Student: The target is an SRPBCC domain-containing protein from Bacillales.

Target sequence: MITKNSAQEFTLQLSNTYPVKKEKVFHAWTKPEQLEQWWGPEGFKTTIDEMNVEVNGSYKFNMHAPDGSVHVVGGQYLEITPNDQLVFTWKWDNHEADFPITKVTVDFLETEEGTKVTIHHTGLPSEESAQHHTHGWTSFLEVTLETYLQK

Starting nanobody: DVQLVESGGGLVQPGGSLRLSCAASGFTFRRYTMGWFRQAPGKEREFIGAISPKGRDTWYAYSEKGRFTISRDNSKNTLYLQMNSLRPEDTAVYYCAAITYGPDGSYVVRYWGQGTLVTVSS

Predicted starting complex, target first:
């Protein structure tokens, strides 16, 4: 779902539920050896340059597309609530300087069916950008993370 | 061998409706974002819309909002396009596509269909 606030900034929200305990899902998002195995859209391979999972810690991930291009994202962790929530900034490292620093909030909610992961990605500069990022995040949540957690 | 085979194209009157199908084989259909494109005579191929791997989210080009509906049936490896309130400007070859979105919002079409012609004419 995509919404626009009064500042002309766009927010996307999406979720998926996994039949596993939230601690397992939280570890997949916070342990480098696990995140590396699922991070990115279907067909991408990710290498981690930096992943300091602590408040104000930095991260930098290189996502290698099937066509050989490399997409580099990085930022800082703003908030870490063990097993419940991650908040971090999101900026494309090898993009033009006009893509803004954005914010991602990941909530991990224990439910009767398992763990519901909800992503809020805020500060996106256009509806088109929010739609494209929604499709990217959908591949993360519905395909690559789901496949990883079913192992 | 990967195949995307569109069907359901043809001649339709203005204001009419048409449903296109795209049968997929040779790859894991449920792992891909699937989309529809079209190419009118003398114009560049344009994006119509896409649907997420599980079908929970759809996205449409601004100009097509409200008239076209994309759906998929992963049990049949089939993508659909329902087109309503058709106009002569909708005359084009319609293409099914398997898409990988990059994390920066760009996309790459991994597989293209052969296309099916839709003609809207009285």
């Amino acid at each position: 779902m995509i919404t626009k606030n009064s500042a002309q900034e766009f927010t996307l929200q999406l979720s998926n539920t996994y039949p596993v305990k939230k601690e397992k899902v939280f570890h997949a998002w916070t342990k480098p050896e696990q995140l590396e195995q699922w991070w990115g859209p279907e067909g991408f391979k990710t290498t981690i340059d930096e992943m300091n999972v602590e408040v104000n810690g930095s991260y930098k991930f290189n996502m290698h597309a099937p066509d050989g291009s490399v997409h580099v994202v990085g930022g800082q962790y703003l908030e870490i609530t063990p097993n419940d929530q991650l908040v971090f900034t999101w900026k494309w490292d090898n993009h033009e300087a006009d893509f803004p620093i954005t914010k991602v909030t990941v909530d991990f909610l224990e439910t009767e069916e398992g763990t519901k992961v909800t992503i809020h990605h805020t500060g996106l500069p256009s509806e088109e950008s929010a739609q494209h990022h929604t499709h990217g995040w959908t591949s993360f949540l519905e395909v690559t993370l789901e496949t990883y957690l079913q192992k | 061998d990967v195949q995307l085979v569109e069907s359901g194209g043809g001649l339709v009157q203005p204001g009419g409706s048409l449903r296109l199908s795209c049968a997929a084989s040779g790859f894991t259909f449920r792992r891909y974002t699937m989309g529809w494109f079209r190419q009118a005579p003398g114009k560049e191929r344009e994006f119509i819309g896409a649907i997420s791997p599980k079908g929970r989210d759809t996205w449409y080009a601004y100009s097509e909002k409200g008239r076209f509906t994309i759906s998929r049936d992963n049990s049949k490896n089939t993508l659909y396009l329902q087109m309503n309130s058709l106009r002569p400007e909708d005359t084009a070859v319609y293409y099914c596509a398997a898409i990988t979105y990059g994390p920066d919002g760009s996309y790459v079409v991994r597989y293209w269909g052969q296309g099916t012609l839709v003609t809207v004419s009285s």

All structures and binding changes here come from computational prediction, not measurement. What happens with Pro103 to Phe in the binder's CDR3?

Tutor: Pro103 rests against the target's Pro41, Phe44, Met63, His71 and Trp92, with a backbone hydrogen bond to His133. Computed binding goes up sharply, and this design becomes the template for further substitutions. Phe103 sits among target Trp90, Trp92, His133, Gly136, Trp137 and Phe140, probably filling an aromatic pocket that proline cannot.

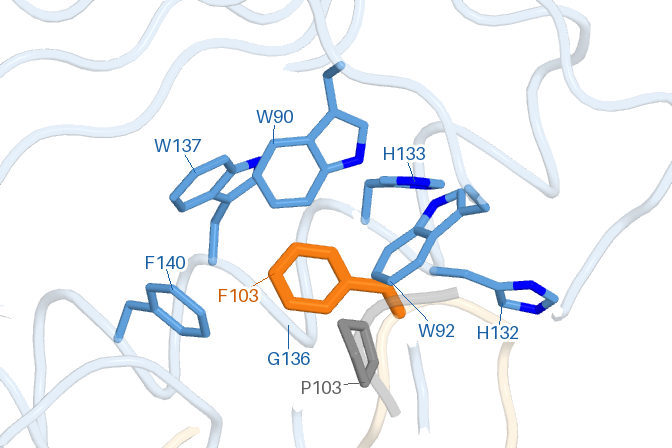
Pro103 to Phe, with the old side chain gray, the new one orange, and target residues including Trp90, Trp92, Trp137 and Phe140 blue. Dashes in these pictures mark polar contacts in a single prediction; the text counts only contacts that most of the models share.

Student: And Lys54 to Asn in CDR2?

Tutor: Lys54 contacts target Glu142 and forms a salt bridge with Glu146. The modelled interaction gets much weaker. No reliable binding arrangement emerges, so we can only infer that this acidic patch favors a long, positive side chain.

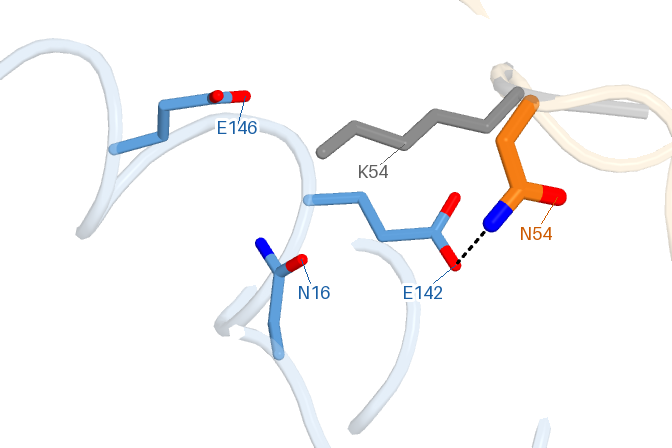
Lys54 to Asn, with target Asn16, Glu142 and Glu146.

Student: What about Trp59 to Asn in CDR2, together with Phe103 to Pro?

Tutor: Trp59 lies against target His135, while Phe103 occupies the pocket. The pair is predicted to be damaging. Asn59 still meets His135, but proline loses target Trp90 and Trp137. That could explain the decline, though the effect of Asn59 is not isolated.

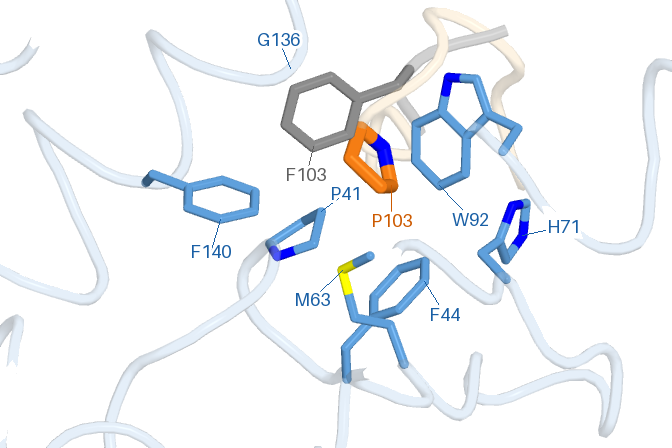
Phe103 to Pro, with target Pro41, Phe44, Trp92 and Phe140.

Student: How does Phe103 to Tyr fare?

Tutor: This adds a hydroxyl to the ring lying among the target's tryptophans. Computed binding falls steeply. Tyr103 touches target His71, Trp92 and Phe140 but loses Trp90, His133, Gly136 and Trp137, suggesting that the pocket cannot accommodate the polar tip.

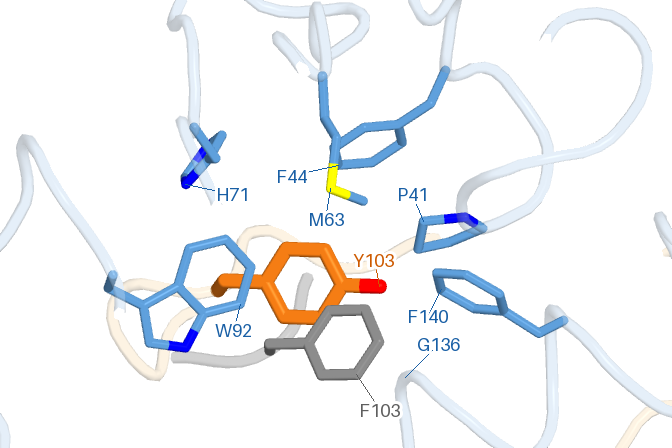
Phe103 to Tyr, with target His71, Trp92, Gly136 and Phe140.

Student: Suppose we combine Arg31 to Phe in CDR1 with Arg56 to Tyr in CDR2?

Tutor: Arg31 leans on target Thr147, and Arg56 only grazes Ser15, Asn16 and Glu142. The modelled interaction weakens. Phe31 meets target Val143 instead, while Tyr56 finds no consistent partner. Losing two positive charges near an acidic surface may matter, but either substitution could be responsible.

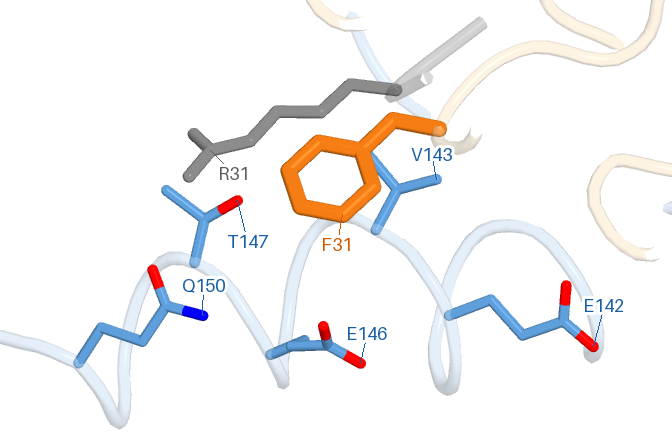
Arg31 to Phe, with target Val143, Glu146 and Thr147.

Student: What does Tyr101 to Met do in CDR3?

Tutor: Tyr101 sits against target His135. The substitution is predicted to be advantageous and joins the template. Met101 touches the same histidine, so the contacts do not explain the gain. Its flexible chain may simply fit better.

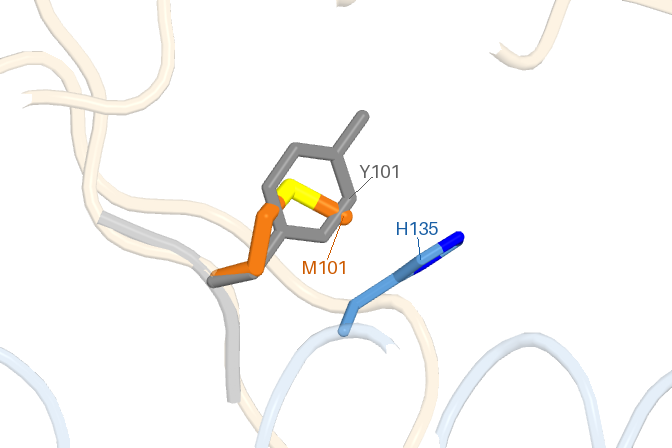
Tyr101 to Met, with target His135.

Student: And Arg31 to Ser?

Tutor: In this template, Arg31 hydrogen-bonds to target Thr147 and Gln150. Computed binding goes down. Serine merely brushes target Val143 and seems too short to reach arginine's partners.

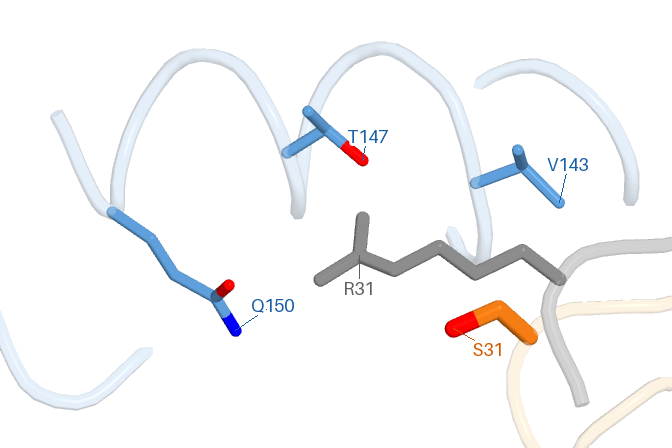
Arg31 to Ser, with target Val143, Thr147 and Gln150.

Student: What about Asp104 to His in CDR3?

Tutor: Asp104 makes a backbone hydrogen bond to target His132. The substitution is predicted to be tolerated, with no clear gain, so the template keeps aspartate. His104 lies against target Trp92 and His95, and that packing may offset the loss of the bond.

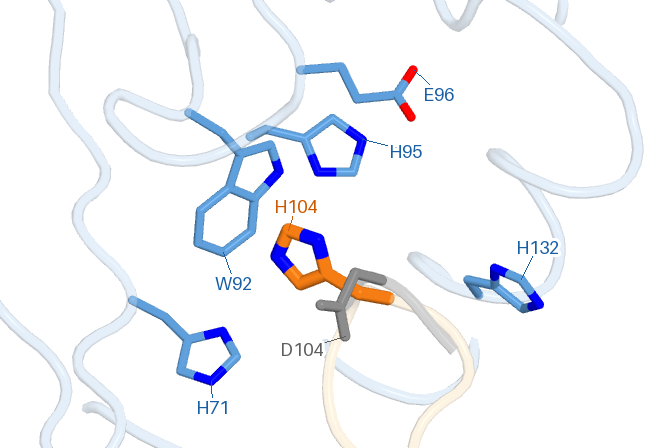
Asp104 to His, with target Trp92, His95 and His132.

Student: And Thr100 to His in the same loop?

Tutor: Thr100 touches target Pro41, Glu42 and Phe44, and hydrogen-bonds to the Glu42 backbone. Computed binding is essentially unchanged, and threonine stays. Histidine preserves that bond while contacting target Glu42, Gly43 and Pro66, apparently an even exchange.

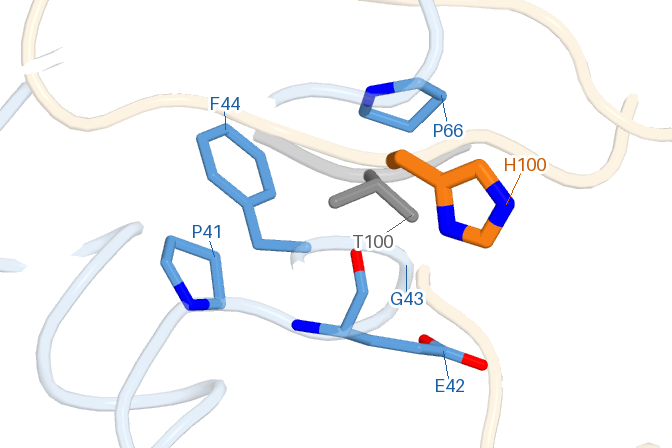
Thr100 to His, with target Pro41, Glu42, Phe44 and Pro66.

Student: How does Arg31 to Thr turn out?

Tutor: Arg31 again starts out bonded to target Thr147 and Gln150. The modelled interaction becomes far weaker. Thr31 meets target Glu42 and Val143, and the binder shifts, gaining contacts through its Thr33 and Ser52 but losing the hydrogen bond from its Thr100. Arginine's reach may help hold the binder's orientation.

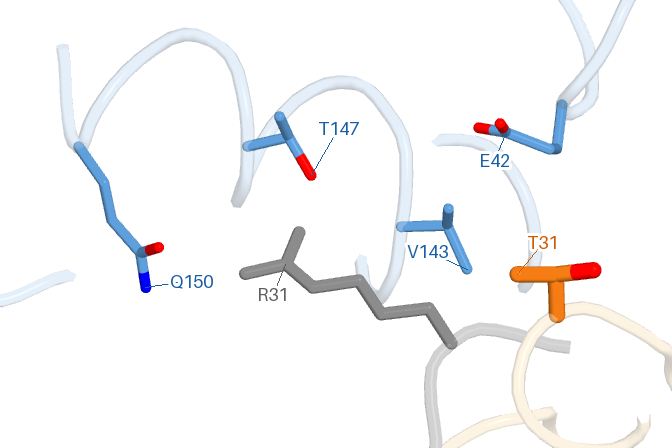
Arg31 to Thr, with target Glu42, Val143, Thr147 and Gln150.

Student: What about Arg56 to His, along with Arg110 to Leu in CDR3?

Tutor: Here Arg56 hydrogen-bonds to the backbone of target Ser15, and Arg110 skims Gly43. Computed binding goes up, and both substitutions enter the template. His56 hydrogen-bonds to target Glu142, while Leu110 and the binder's Thr100 settle against target Pro66. The new bond, the nonpolar packing or both could account for the gain.

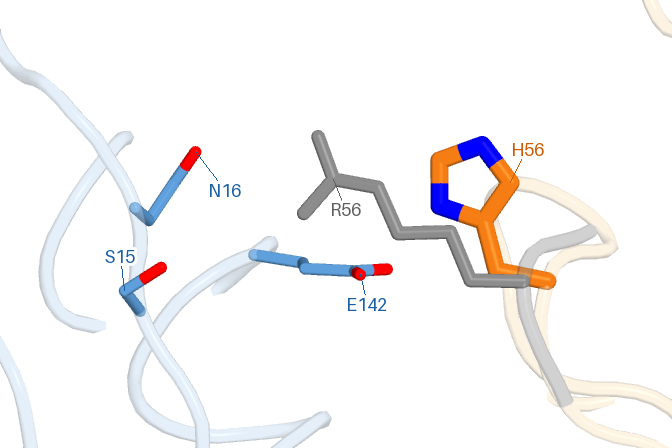
Arg56 to His, with target Ser15, Asn16 and Glu142.

Student: And Pro53 to Met in CDR2?

Tutor: Pro53 rests on target Val143. Replacing it this way is predicted to be damaging. Methionine adds contacts with target Thr138 and Ser139, but the binder's Lys54 loses its salt bridge. Proline's rigidity may keep that lysine in place.

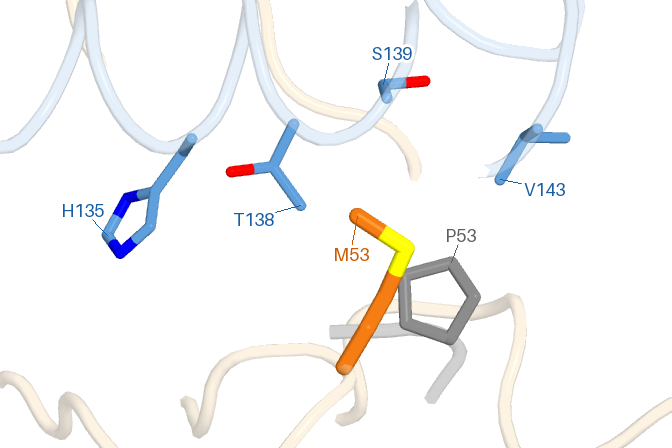
Pro53 to Met, with target Thr138, Ser139 and Val143.

Student: What follows from Asp57 to Gly in CDR2 with Leu110 to Tyr?

Tutor: Asp57 has only glancing contact with target Thr134 and His135, and Leu110 lies on Pro66. The modelled interaction gets weaker. Gly57 has no stable partner, while Tyr110 keeps Pro66 and bonds to the target's Glu42 backbone. The binder's Tyr32 and Thr100 lose their packing against target Glu42 and Phe44, respectively. A looser CDR2 or the bulkier ring could be the cause.

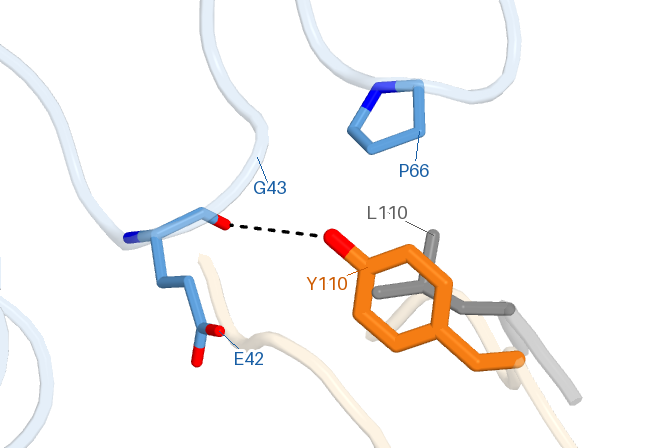
Leu110 to Tyr, with target Glu42, Gly43 and Pro66.

Student: And Met101 to Tyr?

Tutor: Met101 contacts target His135. Computed binding drops. Tyrosine keeps that contact, and the binder even regains hydrogen bonds elsewhere, so the contacts offer no explanation. The result does agree with the earlier preference for methionine.

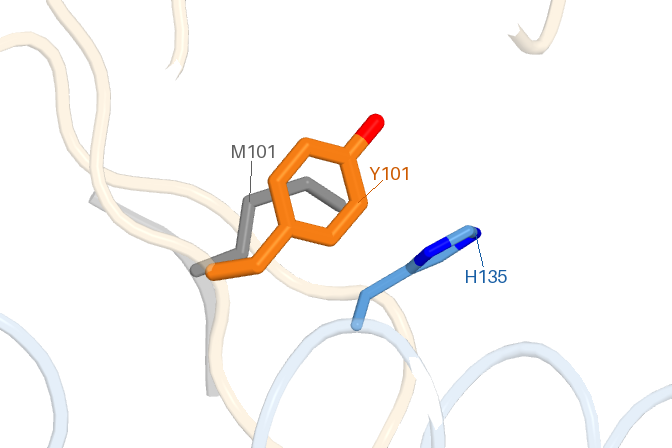
Met101 to Tyr, with target His135.

Student: What about Gly102 to Tyr with Val108 to His, both in CDR3?

Tutor: Gly102 lightly touches target Phe44, His71 and His132, while Val108 sits against Pro66 and Asp67. Together the substitutions are predicted to be damaging. Tyr102 presses on Phe44 and His71, and His108 keeps Pro66, but the binder's Thr100 and Leu110 both lose that proline. Either larger side chain may crowd the loop.

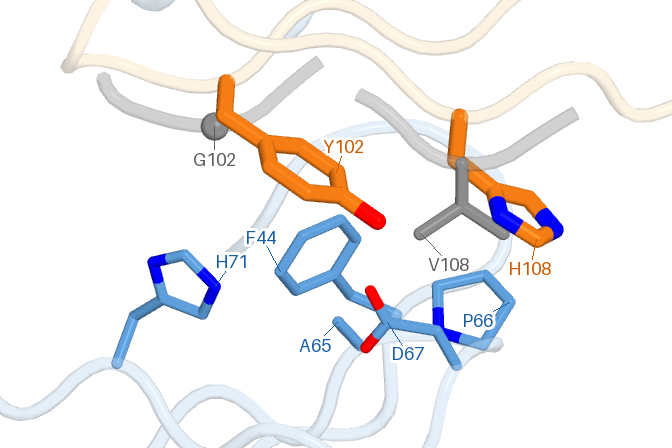
Gly102 to Tyr and Val108 to His, with target Phe44, Pro66, Asp67 and His71.

Student: Which design comes out best overall?

Tutor: The template carrying Pro103 to Phe, Tyr101 to Met, Arg56 to His and Arg110 to Leu. Its modelled interaction is far stronger than the starting nanobody's, and its interface is predicted with confidence.

Its sequence: DVQLVESGGGLVQPGGSLRLSCAASGFTFRRYTMGWFRQAPGKEREFIGAISPKGHDTWYAYSEKGRFTISRDNSKNTLYLQMNSLRPEDTAVYYCAAITMGFDGSYVVLYWGQGTLVTVSS

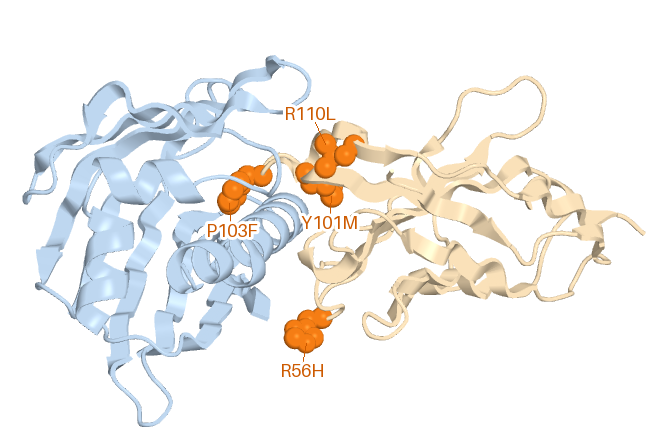
The whole complex, with the target pale blue, the binder pale orange and the side chains that differ from the start as orange spheres.

Student: So what does this target want from a binder?

Tutor: The predictions favor phenylalanine at binder position 103 for the aromatic pocket, lysine at 54 for the acidic patch with proline beside it at 53, and a long arginine at 31 reaching target Thr147. Methionine is preferred to tyrosine at 101. Histidine at 56 and leucine at 110 are favored as a pair, facing target Glu142 and Pro66, while binder positions 100 and 104 each tolerate histidine.

They argue against tyrosine or proline at 103, short polar residues at 31 or 54, and enlarging 102 and 108 together. Extra contacts are not expected to help when they displace the ones already holding the interface.